Fitting a helical minibinder to a phage integrase-like protein

A protein surface that mixes hydrocarbon, charged side chains and exposed backbone poses a problem of exchange. A binder gains by covering the nonpolar parts, but each polar group it strips of water needs a new partner, and one fold must put all these groups in place at once. The surface here belongs to a phage integrase-like catalytic core domain-containing protein from Oxalobacteraceae.

The target sequence, which may be one domain of the protein, is: MKFARLIMALLMVCTATMASAGTGKPVLYGDQSLRPGDYLFNAASKVYILEMKLDGSIAIVRNNKYGRKEIWNPGVFGQELLFQYDGNLVLSDAGRQHAIWTINKGIFPNTRGTLDITSKGALVAADVNRNVLWKTDDDPEWQPEGPTCPSGQSQLYPICVGGMNLVIPACDIQDAAKYAHQQGGNYGACH

The starting design, a minibinder of 90 residues, is: DDDDEDEELQKLLEILKEIFKILDKANEKVYKLREDVSEKILEAIREGDREKLKELEEIAEILYEIDDILDQMKETVLAAINKVAMELNQ

Backbone model:
């Protein structure tokens, strides 16, 4: 029995599937777009992305060790999110027949600008001189996160969540306890 | 017989923990590379160097994908660690 479970554990490690994602980019220039499945990422931080989901919605997503959360979603659906040469950002149907949502009302001259997502979770449209044309708010829950741990190494700690004994990576006992508490549990073995 | 399996499971558990540490160190190195590339991207934007920026974009995409793969591998290994640890507690 235990030997068969060992084989199953090894098979689970070998059968981990990597999600097939669309194209990720660190920045969009004029006349570049995202389609369903595509995303913008920050080159220095993997915490925030602008995601165009398969259903055609757009959202800024925070992914950190505490989980996934949408921090911005304008509640619109489309087939292409285009950053135009004039600095406008437009969500449209397929073939760009109809603008469903846009950030601008015709104030942006030709800017040859950029669209990017910051390490604080803001989506920023800027002109060629880096003047901000439009942006979302920074994540109000943003916290600086460096490498995994100050020492450069994490360790594995016991926690109890939902009556289950788990082992999780953390930098120290205080970090592990904070994580366990946020999951509705406690540090250490279950009782 | 069960004692022999417990010894084998304990050895496997230690190997899995070592693999996790290796992946964590690789993750740290990739993070530092991503910081370096991010700084260069900002410089290329400021300088208006479109060709350099295109090369840096490709590197950033690759590093992002590697970082994601390392994260998935760490999660898989952690799941295996928890499964083996549960078997040892029975």
């Amino acid at each position: 029995m235990k030997f068969a479970r060992l084989i199953m554990a090894l098979l689970m490690v070998c059968t981990a599937t990597m999600a097939s994602a669309g194209t990720g980019k660190p920045v969009l220039y004029g006349d570049q777009s995202l389609r369903p499945g595509d995303y913008l990422f920050n080159a220095a931080s993997k915490v925030y992305i602008l995601e165009m989901k398969l259903d055609g919605s757009i959202a800024i997503v925070r992914n950190n060790k505490y989980g996934r959360k949408e921090i911005w979603n304008p509640g619109v659906f489309g087939q292409e999110l285009l950053f135009q040469y004039d600095g406008n950002l437009v969500l449209s149907d397929a073939g760009r027949q109809h603008a469903i949502w846009t950030i601008n009302k015709g104030i942006f001259p030709n800017t040859r600008g950029t669209l990017d997502i910051t390490s604080k979770g803001a989506l920023v449209a800027a002109d060629v001189n880096r003047n901000v044309l439009w942006k979302t708010d920074d994540d109000p829950e943003w916290q600086p996160e460096g490498p995994t741990c100050p020492s450069g190494q994490s360790q594995l700690y016991p926690i109890c969540v939902g009556g289950m004994n788990l082992v999780i990576p953390a930098c120290d006992i205080q970090d592990a306890a904070k994580y366990a508490h946020q999951q509705g549990g406690n540090y250490g073995a279950c009782h | 017989d069960d004692d022999d399996e417990d010894e084998e499971l304990q050895k496997l558990l230690e190997i899995l923990k070592e693999i996790f540490k290796i992946l964590d160190k690789a993750n740290e190195k990739v993070y530092k590379l991503r910081e370096d590339v991010s700084e260069k991207i900002l410089e290329a934007i400021r300088e208006g160097d479109r060709e350099k920026l295109k090369e840096l974009e490709e590197i950033a995409e690759i590093l992002y994908e590697i970082d994601d793969i390392l994260d998935q591998m760490k999660e898989t290994v952690l799941a295996a660690i928890n499964k083996v640890a549960m078997e040892l507690n029975q």

All structures and binding changes described here come from a computational model, not from measurement. The starting design has no reliably predicted position on the target. Each step mutates the working design, meaning the best binder so far, and is compared with it. Residues belong to the binder unless assigned to the target.

Glu28Phe/Tyr31Ala/Arg46Gly, placed in the starting design, shifts predicted binding favorably. All three sit in the first helix, and the binder now takes a definite position. Phe28 lies against target Thr148 and Gly152, Ala31 grazes the same threonine, and Gly46 has no lasting contact. A phenyl ring plausibly suits this patch because it sheds water more cheaply than a carboxylate, although the three contributions cannot be separated. The variant becomes the working design.

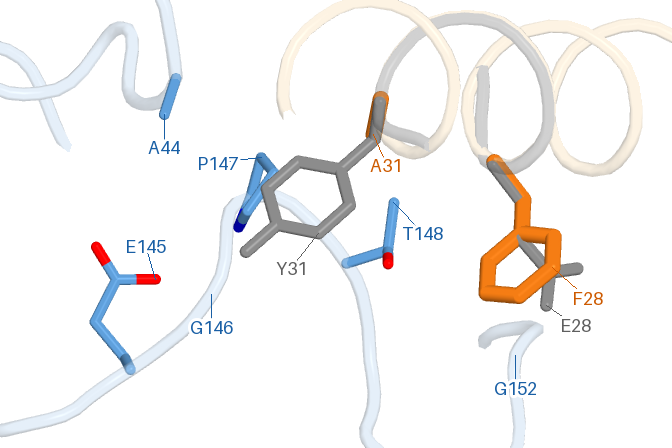
Glu28Phe and Tyr31Ala near target Pro147, Thr148 and Gly152, with old side chains in gray, new ones in orange and target residues in blue. Only one of the repeated predictions is pictured each time, with dashes for its possible hydrogen bonds; the text goes by what most predictions agree on, which may be fewer bonds.

For Asp24Asn/Glu35Met/Ile45Met, the prediction is weaker binding than in the working design. Asp24, in the first helix, had hydrogen-bonded to the side chain and backbone of target Ser154, while Glu35 and Ile45 only brushed target Ala44 and Arg130, respectively. The variant cannot be placed with confidence and is dropped. A neutral amide may accept those hydrogen bonds less well than a carboxylate, though either methionine could also be responsible.

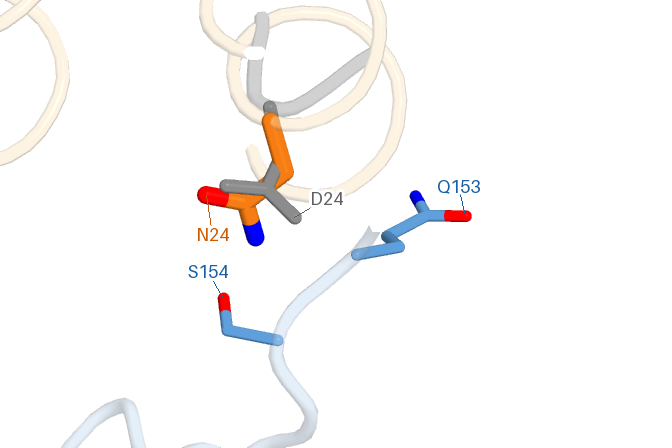
Asp24Asn beside target Gln153 and Ser154, with the variant laid onto the earlier design's pose.

With Tyr64Ala/Asp71Tyr/Val84Ile, the binder is predicted to grip the target far worse. Along the second helix, Tyr64 had rested against target Tyr39, Phe41 and Lys46, Asp71 had formed a salt bridge with that lysine, and Val84 had touched target Leu6. Removing both an aromatic cover and a countercharge around one lysine probably explains why no dependable complex emerges. The mutations are discarded.

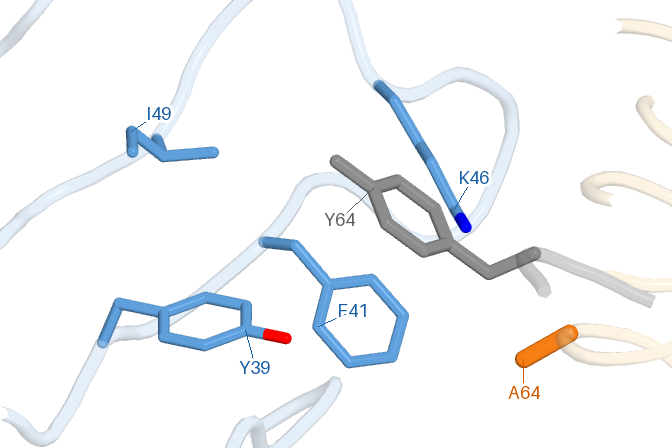
Tyr64Ala beside target Tyr39, Phe41 and Lys46.

Asp24Glu/Ile45Ser/Glu61Arg moves computed binding in no clear direction. Glu24 keeps a hydrogen bond to target Ser154, though not to its backbone, and Ser45 gives up a marginal contact. Arg61 leans on target Gly24 and Phe41, where glutamate had bonded to the glycine backbone. Elsewhere some packing is lost, while the Gln90 backbone gains a hydrogen bond to target Lys2. Position 24 appears to accept either acid, and the working design stands.

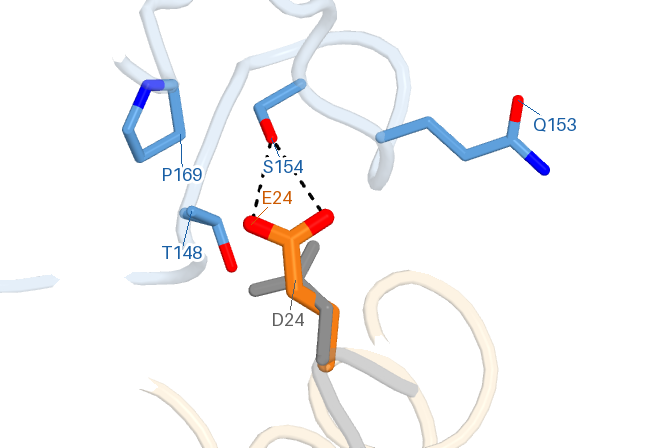
Asp24Glu near target Gln153 and Ser154.

Here Lys17Arg/Glu87Ile is examined, and modelled binding is essentially unaffected. Arg17 meets target Leu156 as lysine did, presumably through the methylene groups both possess. Ile87 sits more fully against target Lys2 than glutamate did, and Arg34 picks up target Lys46. The added contact brings no evident advantage, and neither mutation is kept.

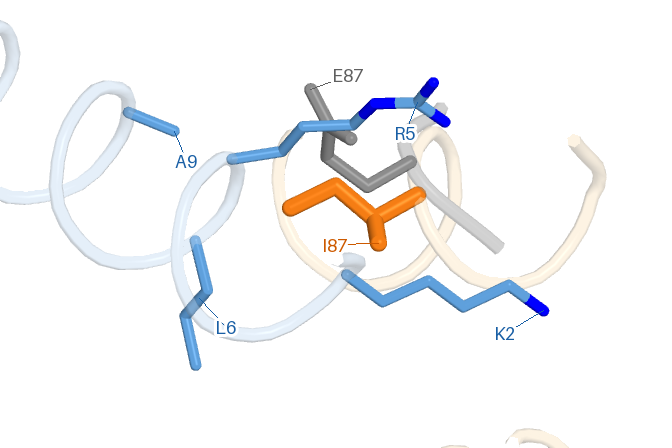
Glu87Ile near target Lys2, Arg5 and Leu6.

Leu78Met/Glu87Val, placed in the working design, leaves predicted binding about where it was. Leu78, in the second helix, touches target Pro169, and methionine extends this to target Leu156, Val167 and Ile168. Val87 rests on target Lys2. The cost of ordering a flexible methionine may cancel its greater reach, and the pair is not adopted.

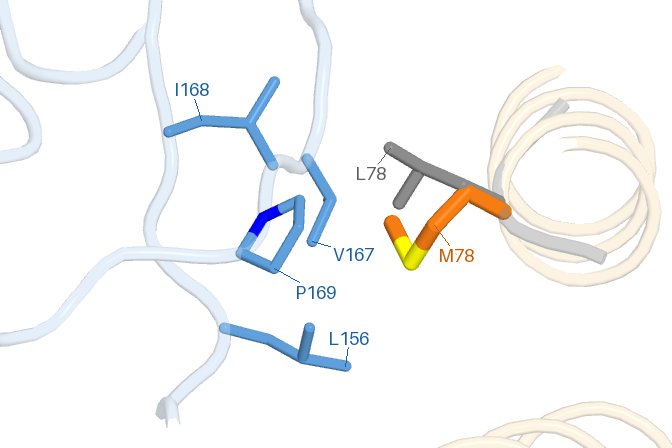
Leu78Met among target Leu156, Val167, Ile168 and Pro169.

For Lys21Glu/Gln72Arg/Leu78Ala, the prediction is greatly weakened binding. Lys21 had used its backbone to hydrogen-bond with target Gln153, and Gln72 had only skimmed target Thr17 and Met18. Alanine is probably too short to replace Leu78 against target Pro169, but the two charge changes may matter as well. The variant finds no settled position and is set aside.

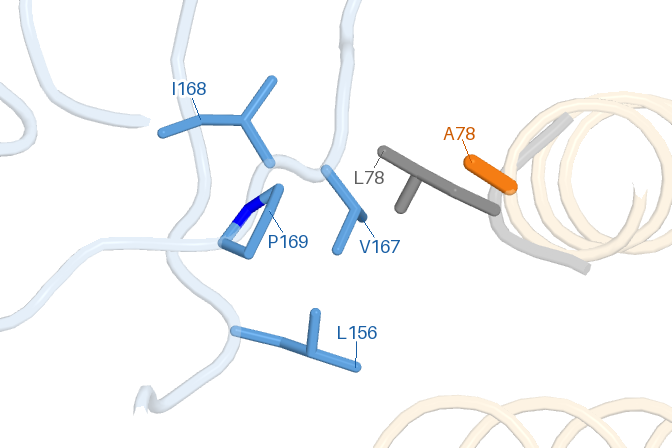
Leu78Ala near target Val167 and Pro169, with the variant superimposed on the earlier design's pose.

With Phe28Arg/Leu78Phe, the modelled grip on the target is worse. Arginine puts a strongly hydrated charge where the ring had covered target Thr148 and Gly152, and phenylalanine may be too broad and rigid for the space beside target Pro169. Both explanations are tentative because the variant's placement is uncertain. The working design keeps Phe28 and Leu78.

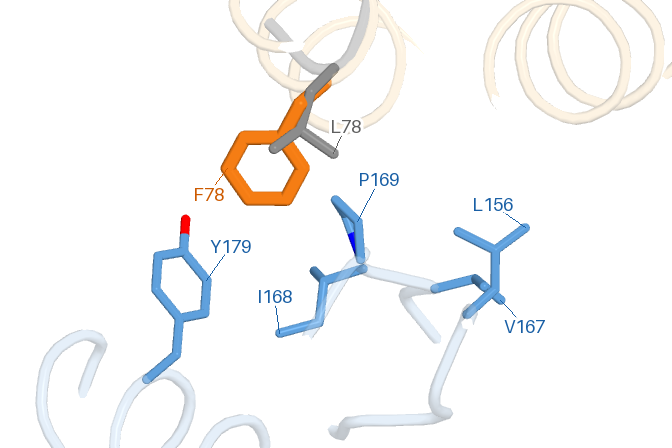
Leu78Phe near target Leu156, Pro169 and Tyr179.

Arg34Phe/Arg50Lys/Glu57Arg sends computed binding sharply downward. Arg34 had hydrogen-bonded to the backbone of target Asn42, Ala43 and Ser45, which a phenyl ring cannot do. In the second helix, Arg50 had been close to the like charge of target Arg112, and Glu57 had lain against target Pro26 and Val27. Lysine conserves charge, so the ring and the charge reversal are the likelier causes. With no trustworthy complex to inspect, the question stays open, and none of the three is retained.

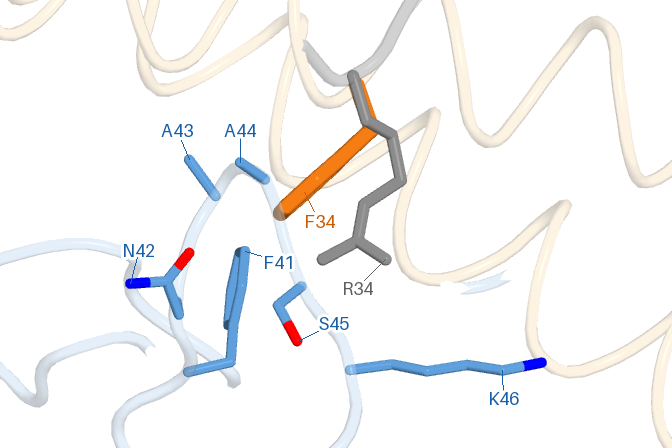
Arg34Phe beside target Asn42, Ala43, Ala44 and Ser45, with the variant overlaid on the earlier design's pose.

Here Asp6Asn/Lys83Met is examined, and predicted binding is enhanced. Asn6 replaces a salt bridge to target Lys2 with a hydrogen bond. Lys83, in the second helix, had touched only target Val13, whereas Met83 spreads over target Ala9, Leu10 and Val13. An uncharged side chain plausibly suits this nonpolar helical face, although its effect is not isolated. Ile81 also gains target Val167, while Leu9 loses target Leu6. Both mutations enter the working design.

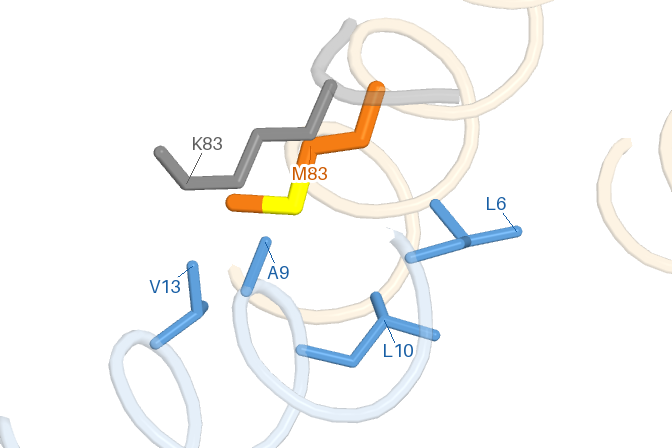
Lys83Met beside target Ala9, Leu10 and Val13.

Arg34Met/Leu42Lys/Ala85Val, placed in this working design, shifts modelled binding favorably. Met34 gives up the arginine's hydrogen bonds to the target backbone and lies against target Phe41 and Ala43, so those bonds appear dispensable in this setting. Leu42, in the first helix, had scarcely reached target Arg130. Lys42 runs along target Val27, Thr114 and Arg130 and forms a salt bridge with target Asp116, which may outweigh repulsion from the arginine. Val85 reaches target Asn165, where alanine had no stable contact. Asn89 now meets that asparagine too, and Phe28 trades target Thr148 for Pro147. The three mutations share the credit and are carried forward.

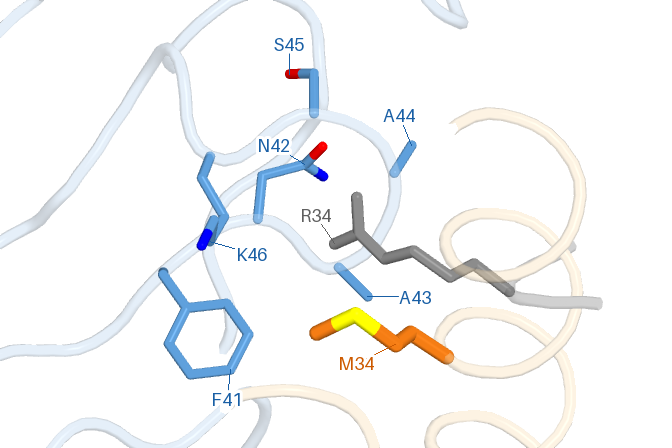
Arg34Met near target Phe41, Asn42 and Ala43.

For Leu78Tyr/Met83Glu, the prediction is weakened binding. Tyr78 still touches target Pro169, but Glu83 loses the methionine's hold on target Ala9 and Val13. Hydrogen bonds from the Glu87 backbone to target Lys2 and from Gln90 to target Arg5 also disappear. A carboxylate facing hydrocarbon is the simplest explanation, though the tyrosine may contribute. The pair is dropped.

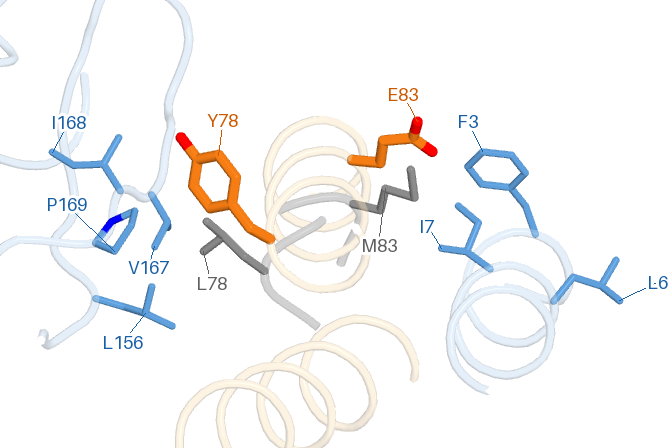
Met83Glu and Leu78Tyr, with target Phe3, Leu6, Val167 and Pro169.

With Glu5Trp/Asn82Met, the binder is expected to grip far worse. Glu5 had made only glancing contact with target Met1 and Lys2. Asn82, in the second helix, had nestled against target Leu166 and Val167 and hydrogen-bonded to the valine backbone. Methionine lacks the amide for that bond, and a bulky tryptophan could be disruptive in its own right. No convincing bound arrangement remains, and the working design is unchanged.

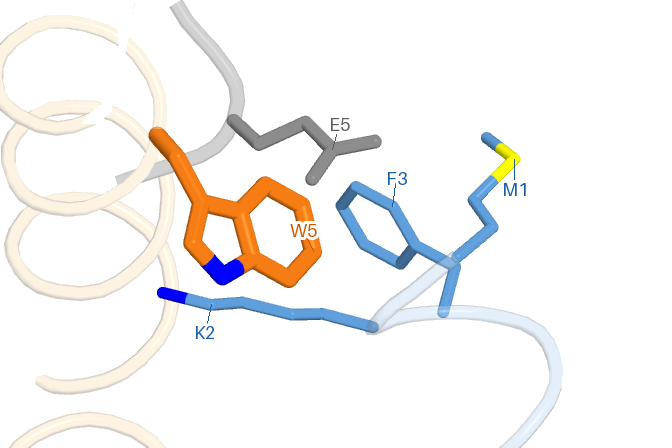
Glu5Trp near target Met1, Lys2 and Phe3, with the variant laid onto the earlier design's pose.

Lys42Phe/Ala80Leu moves predicted binding downward. Phe42 lies against target Asp116 and Arg130, covering charged groups without supplying the lysine's salt bridge. Leu80 makes fuller contact with target Leu10 than alanine did, but Phe28 loses target Pro147 and Asn89 loses target Asn165. The added hydrocarbon apparently fails to repay these losses, and neither mutation is kept.

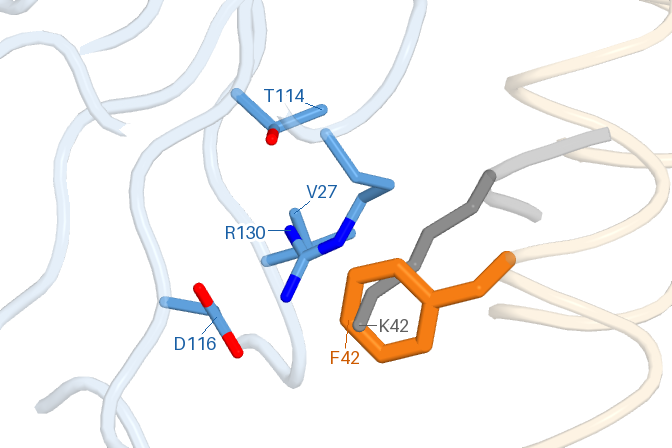
Lys42Phe among target Val27, Thr114, Asp116 and Arg130.

Here Lys17Leu/Ser38Ile/Gln90Tyr is examined, and computed binding is largely unaffected. Ile38 settles onto target Pro26, Val27 and Ala43, which serine had only grazed. However, Leu17 hardly reaches target Leu156, Tyr90 loses the hydrogen bond to target Arg5, and Ile81 and Met83 lose target Val167 and Val13, respectively. Gains and losses seem to cancel, and the working design stays as it is.

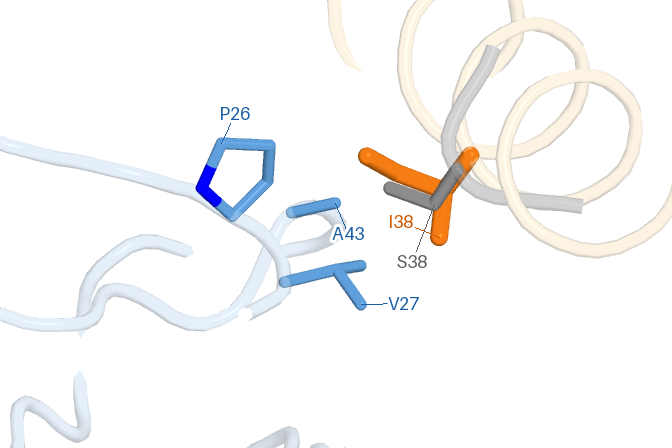
Ser38Ile beside target Pro26, Val27 and Ala43.

Phe28Leu/Glu35Phe/Gly48Gln, placed in the working design, shifts predicted binding unfavorably. Leu28 fails to maintain the ring's contacts with target Pro147 and Gly152, and Phe35 touches target Ala44 less than glutamate did. Gln48, in the loop between the helices, gains target Val128, where glycine had merely brushed target Arg112. Other contacts shift in both directions. The result suggests, without isolating it, that position 28 needs the ring's reach as well as its nonpolar character. The variant is discarded.

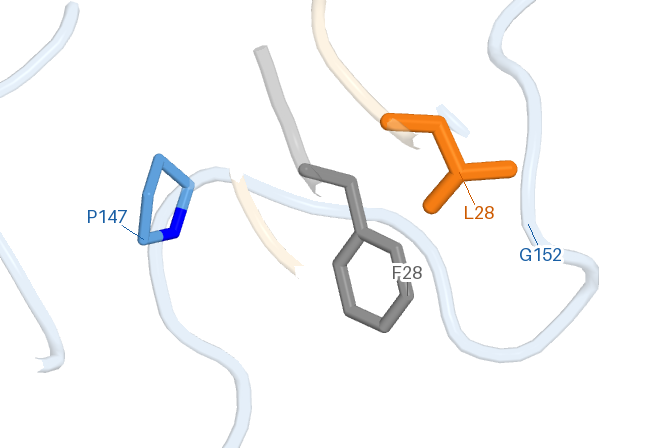
Phe28Leu beside target Pro147 and Gly152.

For Leu53Ala/Glu57Asp, the prediction is improved binding. Both second-helix side chains become shorter yet stay against target Tyr29. Asp57 keeps the hydrogen bond to that tyrosine and adds one to target Gln32. Elsewhere, Ile41 gains target Tyr29, Met34 gains target Pro26, and Glu5 gains target Phe3. Together the smaller residues may let the helices seat more closely. Both join the working design.

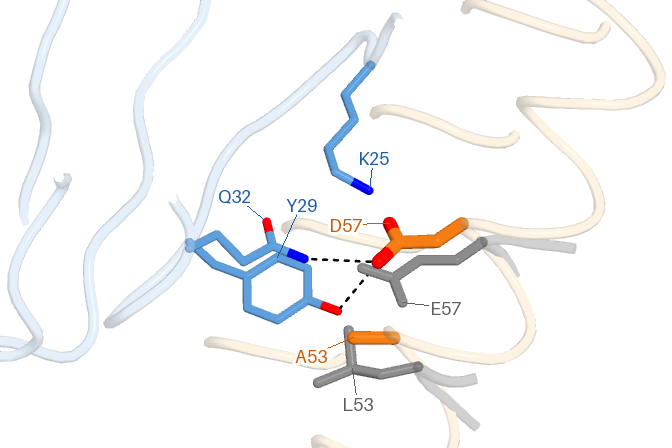
Glu57Asp and Leu53Ala near target Lys25, Tyr29 and Gln32.

With Leu9Ile/Thr76Gln, the modelled grip is about the same. Ile9 keeps the leucine's contacts with target Lys2 and Phe3 and adds target Leu6, while Glu8 slips off target Phe3. Gln76 rests on target Val13 as threonine did. This looks like an even exchange, and the mutations are not adopted.

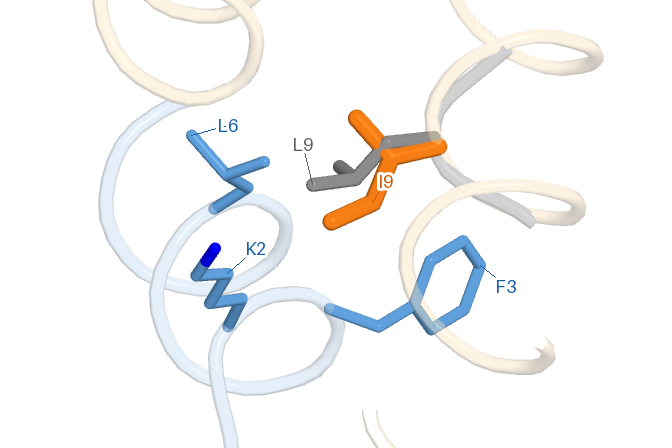
Leu9Ile near target Lys2, Phe3 and Leu6.

The best design overall therefore combines Glu28Phe/Tyr31Ala/Arg46Gly, Asp6Asn/Lys83Met, Arg34Met/Leu42Lys/Ala85Val and Leu53Ala/Glu57Asp. It is predicted to bind far better than the starting design, through a confidently modelled interface.

Its sequence is: DDDDENEELQKLLEILKEIFKILDKANFKVAKLMEDVSEKIKEAIGEGDREKAKELDEIAEILYEIDDILDQMKETVLAAINMVVMELNQ

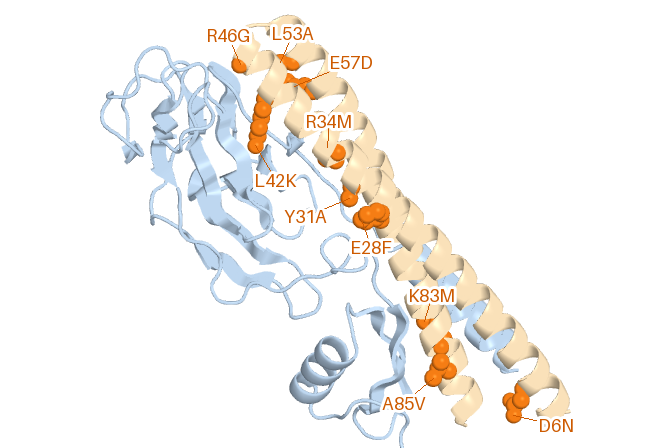
The whole final complex, with the target in pale blue, the binder in pale orange and side chains that differ from the start as orange spheres.

The predictions favor a binder that uses both helices and matches the target patch by patch. Although every mutation was judged in company with others, the pattern points to aromatic rings at Phe28, against target Pro147 and Gly152, and at Tyr64, against target Tyr39, Phe41 and Lys46. Other patches appear to prefer nonaromatic, nonpolar side chains: Met34 beside target Phe41, leucine or methionine at position 78 on target Pro169, Met83 on the target helix around Ala9, and Val85 against target Asn165.

Among polar groups, the predictions favor an acid at position 24 for target Ser154, Lys42 for target Asp116, Asp71 for target Lys46, and Asn82 for the backbone of target Val167. Asp57, accompanied by the small Ala53, suits target Tyr29 and Gln32. The same predictions argue against charge at positions 28 and 83, alanine or an aromatic ring at 78, phenylalanine at 34 or 42, and arginine at 57. Extra contact at positions 9, 38 and 87 brings no net predicted gain in the combinations tried, so complementary chemistry seems a better guide on this target than the amount of surface touched.